Side-chain recognition between a minibinder and adenylate kinase

The target is adenylate kinase from Mycoplasmatota, or possibly one domain of it, and the binder is a helical miniprotein of 74 residues. All structures and binding effects described here are computed, and none has been measured.

Target sequence: MIRLIFLGAPGTGKGTISSYLKEQHGFFHISSGDLFRFYAKEEKTALAEEIKSYINNGLYVPDELTNRTVADFYHKNQSQDKIIFDGYPRTLNQCEYIDEIIKFTHVILLQPTDWDMIINRLSLRRSCPQCKRIYNINSVDFKPKVANLCDLCKVELIHRKDDDPSVVSTRINVYNEQTKPVIEYYKKKNLLHVVDANKSFEELYKLVLEIVNK

Starting binder: QSPIELFYLLFGGYLLEFDFFMEVAVEFAEEARNTDDPEKSEELLEKIDRILKQDHENFDWSYEKMEEFINQIL

Backbone model:
Amino acid sequence: MIRLIFLGAPGTGKGTISSYLKEQHGFFHISSGDLFRFYAKEEKTALAEEIKSYINNGLYVPDELTNRTVADFYHKNQSQDKIIFDGYPRTLNQCEYIDEIIKFTHVILLQPTDWDMIINRLSLRRSCPQCKRIYNINSVDFKPKVANLCDLCKVELIHRKDDDPSVVSTRINVYNEQTKPVIEYYKKKNLLHVVDANKSFEELYKLVLEIVNK
Amino acid sequence: QSPIELFYLLFGGYLLEFDFFMEVAVEFAEEARNTDDPEKSEELLEKIDRILKQDHENFDWSYEKMEEFINQIL
């Protein structure tokens, strides 16, 4: 049974690795964005109505409501053998809340040592607009099988505008500052594994699998 | 050119980890561009402003860029 928190700034390979873990190793993916999309569109409960009231007014969902939403979705899926958490927890409040509910097995931080290489990696990233799967066009194992097409959906891949070099360094800096409390929280609990994100995607993928299987 | 592209270039770096809320802000911007109702347009721009300012009060970003974006979509 694996309960993994996956941390990494844009370009560290988190999205690419997560996509392949989901596809190749049966990992179930829980992300705060996907949850908010689900509860805003498909779920018809009092919880979903609370979430919509924030979203429709341009308000971030507060920690109390986010925590309840993640807990509710986790309980519905706790029979899953392998779960990845992405984008949650994001605050100390969220960490303290969810630790009472979920016994996390691993926290992996993809930390680069050379940020210029990471910026280049983002320029080569492509995404499926339908299934959200991530590709890198310069990677042997992580490129699309047919140029510019999603392997699963067969739709044309996109290059997200926020992956553009002109904005990426700000995204990285903001991520690093806001993620510090979460990193320190799990470091103190001896659950944190720091992995050098400058390794190839193939090496990162194998290393992540080694960590979570031990 | 595109207001969506300008939005991403000006603000994409400041909308931390909430790719979903970036999607929401873009939807509000597109709706504001497509409505003829000035009161509706103003309401949508206020919602975009709210998204951009939440959890980013300490961000060092230019209100000049926000004003430029707003002027582009109206």

The starting design rests mainly on its second and third helices. From helix 2, Phe20, Phe21 and Val24 cover a largely nonpolar patch that includes target Phe36, Ile55, Leu59 and Tyr60. Beside them, binder Glu17 and Glu23 form salt bridges with target Arg90 and Arg37, respectively. From helix 3, Lys47, Arg50 and Gln54 hydrogen-bond to the target backbone between Asn56 and Tyr60.

Every swap is made in the binder. Each variant is compared with the parent sequence, meaning the best design up to that point.

1. With leucine in place of Gln54, the model predicts impaired binding. The glutamine, on helix 3, lies against target Leu59 and Tyr60 and hydrogen-bonds to the backbone of target Gly58 and Tyr60. A leucine side chain cannot make such bonds, which may explain the loss, although the variant cannot be placed reliably on the target. The parent sequence stands.

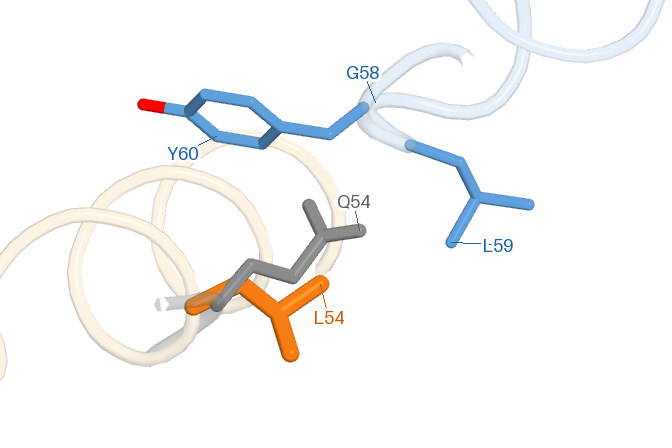
Leucine in place of Gln54 near target Gly58, Leu59 and Tyr60, with the old side chain gray, the new one orange and target residues blue. The close-ups each come from a single predicted structure, whose polar contacts are dashed; the text goes by what most predictions agree on, which may be fewer bonds.

2. If the binder takes on serine in place of Leu16 and leucine in place of Arg50, its engagement with the target will likely be greatly enhanced. The binder shifts, and position 16 on helix 2 leaves target Tyr175 and Gln178 to graze target Ser32 and Gly33. Position 50 gives up its hydrogen bond to the backbone of target Asn57 but stays against target Leu59. Elsewhere, the backbone of binder Leu10 now bonds to that of target Lys161. A smaller residue at 16 may let the binder settle more favorably, but this variant does not separate the swaps. Both enter the parent sequence.

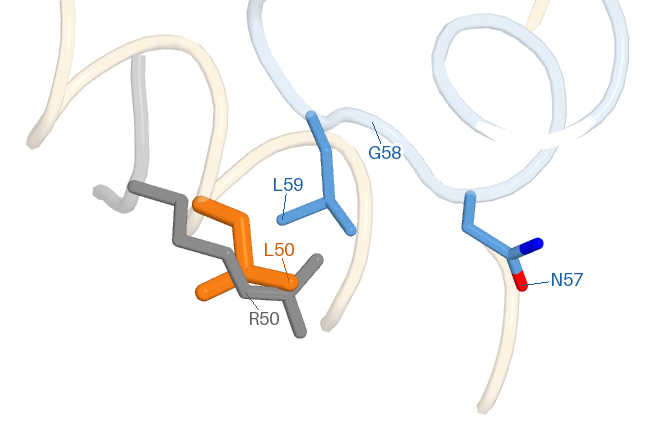
Leucine in place of Arg50, with target Asn57, Gly58 and Leu59.

3. The variant with glutamine in place of Lys47 and valine in place of Phe59 shows much poorer predicted binding. On helix 3 of the parent sequence, Lys47 bonds to the backbone of target Asn56, while Phe59 rests against target Tyr60 and Arg90. The shorter replacements may fail to reach these partners, but no dependable pose emerges and neither swap can be singled out. Both are dropped.

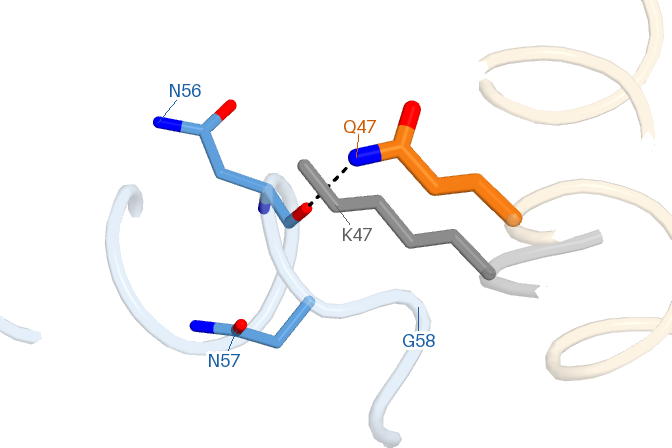
Glutamine in place of Lys47, with target Asn56, Asn57 and Gly58.

4. From what the model says, tyrosine in place of both Phe11 and Gly12 likely diminishes binding sharply. Phe11, at the end of helix 1, only brushes target Arg160 and Asp162, and the backbone of Gly12 in the following loop bonds to that arginine. A ring at position 12 could crowd this close approach or strain the turn. The variant's placement is uncertain, however, and either swap could be responsible. Neither is kept.

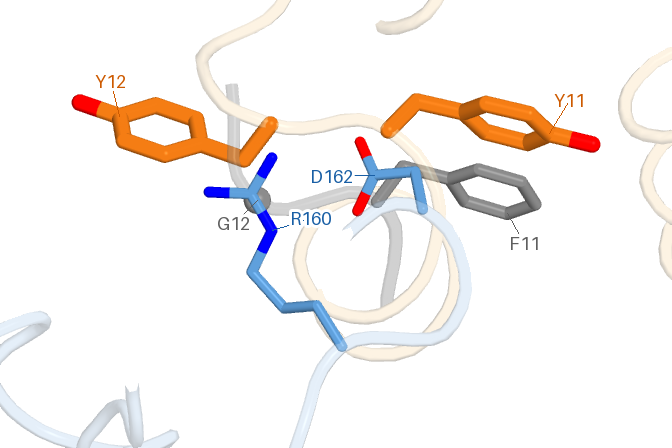
Tyrosines in place of Phe11 and Gly12, with target Arg160 and Asp162.

5. The variant with glycine in place of Asp60 should bind far more tightly than the parent sequence, according to the model. The aspartate, in the loop after helix 3, has no lasting target contact, whereas glycine lightly meets target Thr170, Arg171 and Val174. Binder Tyr8 gains a hydrogen bond to target Arg37 and binder Asn58 settles against target Tyr60, though binder Lys65 loses its salt bridge to target Asp164. The benefit is probably indirect, with a flexible, uncharged residue letting its neighbors fit better. Gly60 is carried forward.

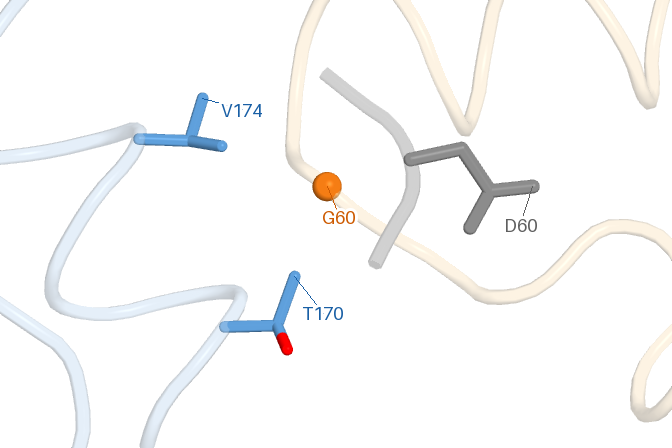
Glycine in place of Asp60, with target Thr170 and Val174.

6. The computed reading for methionine in place of Leu15 is probably no real difference in affinity. This loop leucine uses its backbone to bond with target Ser31 and Gly33. Methionine loses those bonds and just reaches target Arg171, while binder Ser16 picks up a bond to the backbone of target Gly33. Gains and losses appear to offset each other, and the parent sequence is retained.

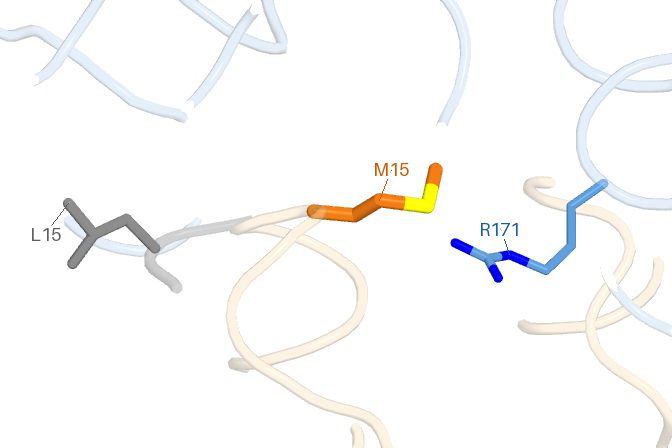
Methionine in place of Leu15 near target Arg171, with the old binder overlaid on the new pose.

7. For tyrosine in place of Trp61, the model returns essentially unaltered binding. The tryptophan, in the loop after helix 3, lies across target Asp162, Val167 and Arg171. Tyrosine keeps only the arginine as a partner but adds a hydrogen bond to it, and binder Lys65 regains its salt bridge to target Asp164. These polar contacts may compensate for the smaller ring. The parent sequence is unchanged.

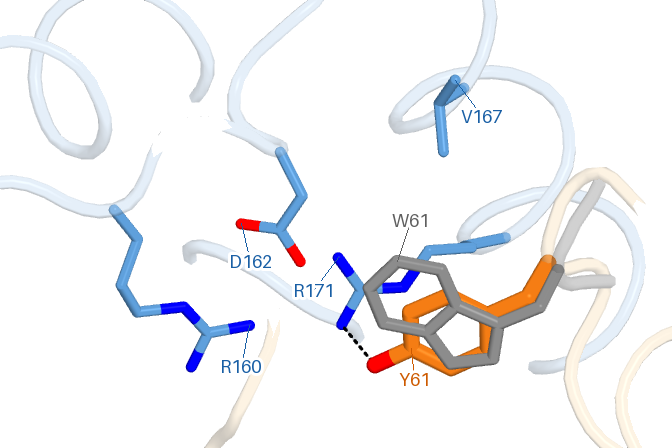
Tyrosine in place of Trp61, with target Arg160, Asp162, Val167 and Arg171.

8. If the binder takes on glutamate in place of Tyr14, its engagement is expected to be preserved. The loop tyrosine has no steady partner, while glutamate forms a salt bridge with target Arg125. Meanwhile, binder Tyr8 loses its bond to target Arg37. That loss, or the cost of stripping water from charged groups, may cancel the value of the new pair. The swap is not adopted.

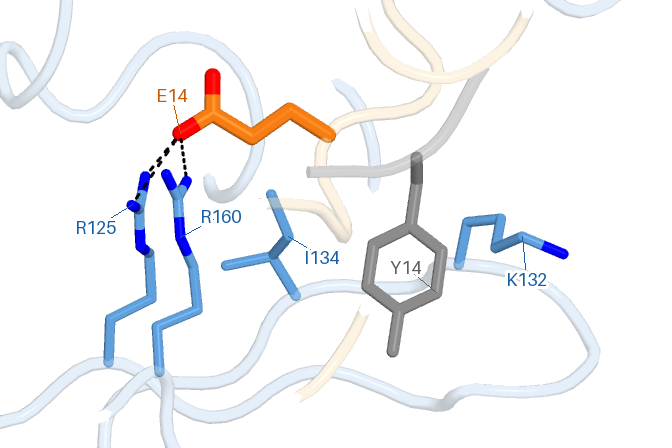
Glutamate in place of Tyr14, with target Arg125, Lys132, Ile134 and Arg160.

9. The variant with arginine in place of Leu50 and tyrosine in place of Trp61 shows about the same modelled binding. Leu50 only skims target Asn57, Gly58 and Leu59, and arginine restores the bond to the Asn57 backbone. Tyr61 again bonds to target Arg171 and gives up target Val167. Because tyrosine alone is neutral, position 50 seems to accept either residue, which points indirectly to Ser16 as the source of the gain in variant 2. The parent sequence stands.

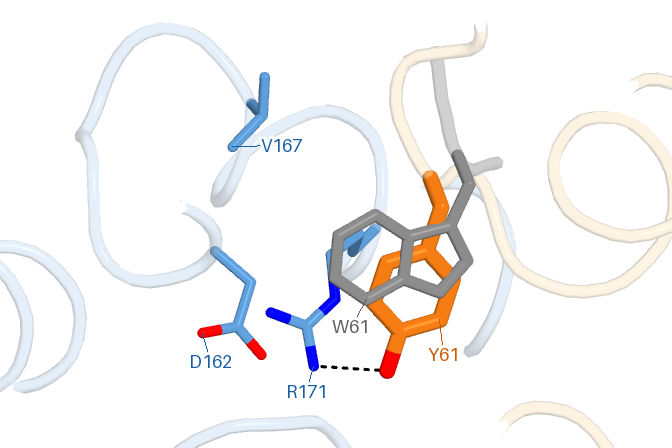
Tyrosine in place of Trp61, with target Asp162, Val167 and Arg171.

10. According to the model, methionine in place of Gln54 likely diminishes binding. Methionine still touches target Tyr60, but it loses the contact with target Leu59 and the bonds to the backbone of target Gly58 and Tyr60. Since methionine resembles glutamine in length and flexibility, the missing amide is the likely cause. Gln54 stays.

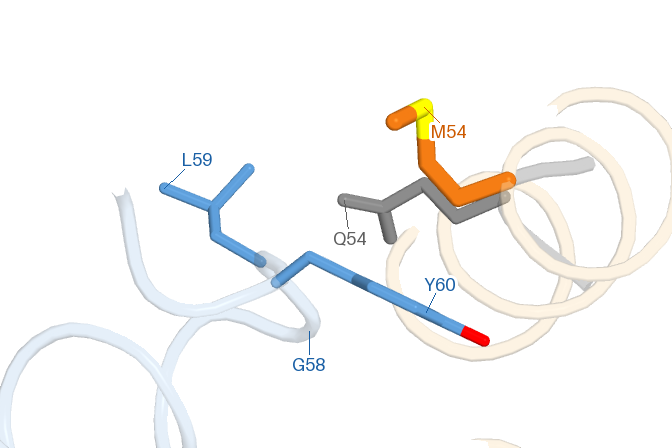
Methionine in place of Gln54, with target Gly58, Leu59 and Tyr60.

11. The variant with glutamine in place of Tyr8 is expected to bind about as well as the parent sequence. On helix 1, the tyrosine bonds to target Arg37 through its side chain and to target Arg160 through its backbone. Glutamine holds no steady contact, and binder Phe11 and Gly12 also lose their backbone bonds to Arg160. The contacts do not explain why this costs so little. Tyr8 is retained.

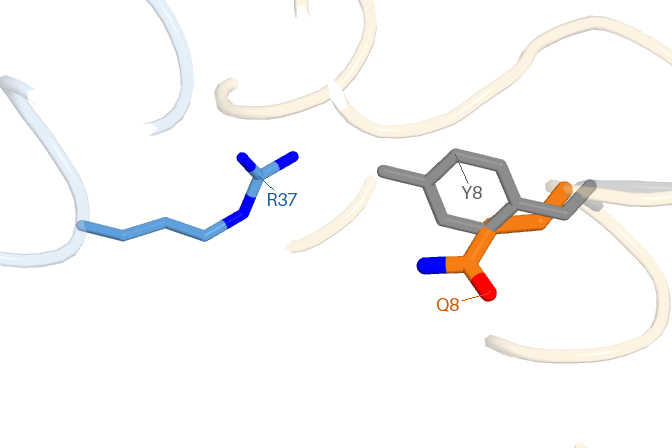
Glutamine in place of Tyr8, with target Arg37.

12. For glutamate in place of Asp49 and glutamine in place of Asn58, the prediction is probably no real change in affinity. Each swap lengthens a helix 3 side chain while keeping its chemistry. Position 49 has no lasting target contact in either form. Gln58, like the asparagine, lies against target Tyr60 and bonds to target Arg90, and it trades packing against that arginine for a backbone bond to target Gln178. The similar contacts plausibly account for the similar result, and neither swap is kept.

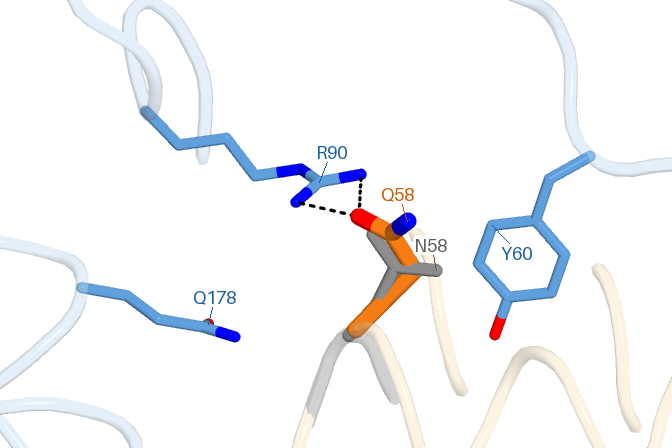
Glutamine in place of Asn58, with target Tyr60, Arg90 and Gln178.

13. With asparagine in place of Phe11 and isoleucine in place of Val24, the model gives essentially unaltered binding. Asn11 loses the phenylalanine's contact with target Lys161 and its backbone bond to target Arg160. On helix 2, Ile24 meets target Ile55 as valine does. The pose shifts, and binder Leu9 and Leu10 lose contacts while binder Tyr14 finds target Ser18 and His29, perhaps in compensation. The parent sequence remains.

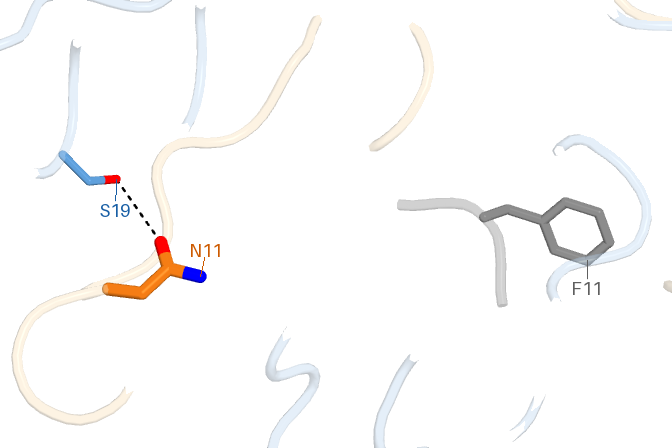
Asparagine in place of Phe11 near target Ser19, with the old binder overlaid on the new pose.

14. If the current parent sequence takes on leucine in place of Gln54, its engagement is predicted to be severely impaired. This time the variant can be placed: leucine touches target Tyr60 but makes none of glutamine's bonds to the target backbone. Binder Asn58 also loses its bond to target Arg90, and binder Phe59 its contact with the same residue. The amide may therefore help position the next turn of helix 3. The swap is rejected.

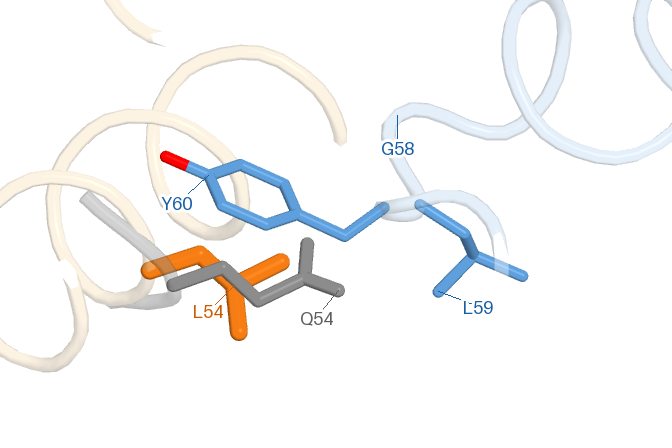
Leucine in place of Gln54, with target Gly58, Leu59 and Tyr60.

15. The variant with aspartate in place of Ser16 and proline in place of Ile51 shows far poorer computed binding. Where serine only grazes the surface, Asp16 bonds to target Ser31 and forms a salt bridge with target Arg37, but it also approaches the like charge of target Asp34. Pro51 keeps isoleucine's contact with target Gly58, yet proline tends to distort a helix, and nearby binder Gln54 loses its bond to that glycine. Repulsion, strain in helix 3 or both may outweigh the added contacts. Both swaps are discarded.

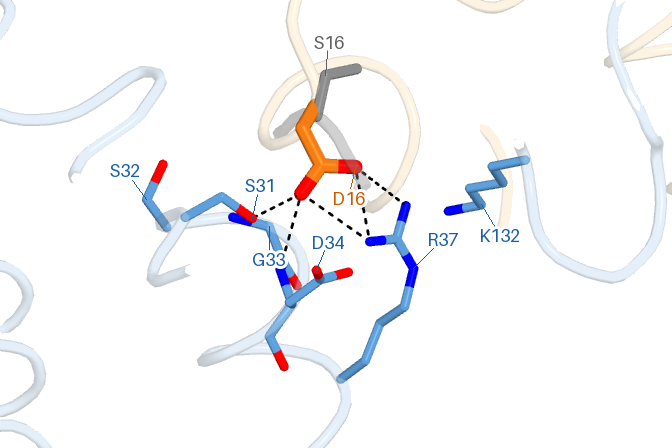
Aspartate in place of Ser16, with target Ser31, Ser32, Gly33, Asp34, Arg37 and Lys132.

16. From what the model says, aspartate in place of Leu15 together with tyrosine in place of Trp61 likely enhances binding. Position 15 exchanges its backbone bonds to target Ser31 and Gly33 for a salt bridge with target Arg171, and binder Ser16 takes over the vacated partners. Tyr61 gives up the tryptophan's broader packing and also bonds to target Arg171. As tyrosine alone is neutral in variant 7, the gain appears to depend on Asp15, possibly in cooperation with Tyr61. Both swaps are carried forward.

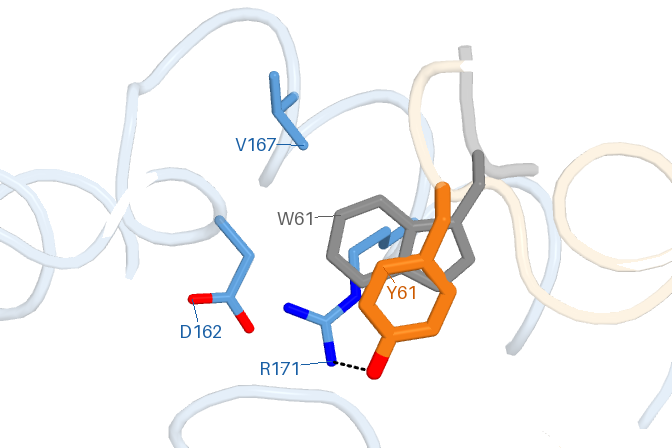
Tyrosine in place of Trp61, beside target Asp162, Val167 and Arg171.

Variant 16 is the best design overall. It differs from the start by carrying Asp15, Ser16, Leu50, Gly60 and Tyr61. Its predicted binding is far better than the starting design's, and its interface is modelled with confidence.

Final binder: QSPIELFYLLFGGYDSEFDFFMEVAVEFAEEARNTDDPEKSEELLEKIDLILKQDHENFGYSYEKMEEFINQIL

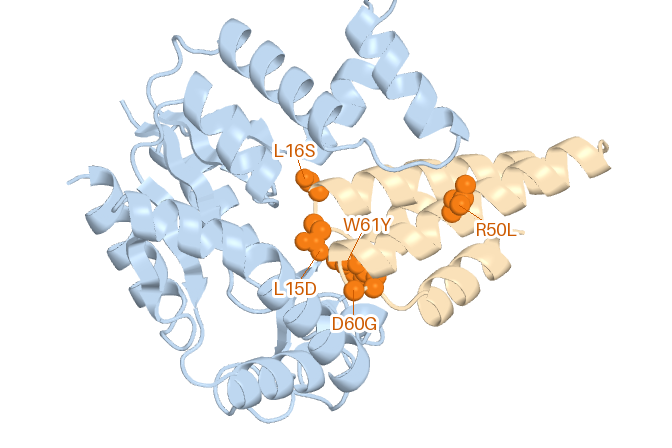
The whole final complex, with the target pale blue, the binder pale orange and side chains that differ from the start as orange spheres.

The predictions favor a binder that covers the patch around target Phe36, Ile55, Leu59 and Tyr60 with nonpolar side chains, here Phe20, Phe21 and Val24, and meets target Arg90 and Arg37 with the acids Glu17 and Glu23. These contacts appear in both the starting and final designs, though of these positions only 24 is varied. The clearest preference is for glutamine at binder position 54, where an amide can bond to the target's loop backbone.

Around this core, the predictions favor glycine at binder position 60, probably a small neutral residue at 16, and aspartate at 15 with tyrosine at 61, both facing target Arg171. Binder positions 8, 14, 49, 50 and 58 tolerate the alternatives tried. They weigh against nonpolar replacements for Gln54 and against three paired changes whose members are not separated: shortening Lys47 and Phe59, placing tyrosines at 11 and 12, and combining an acid at 16 with proline in helix 3.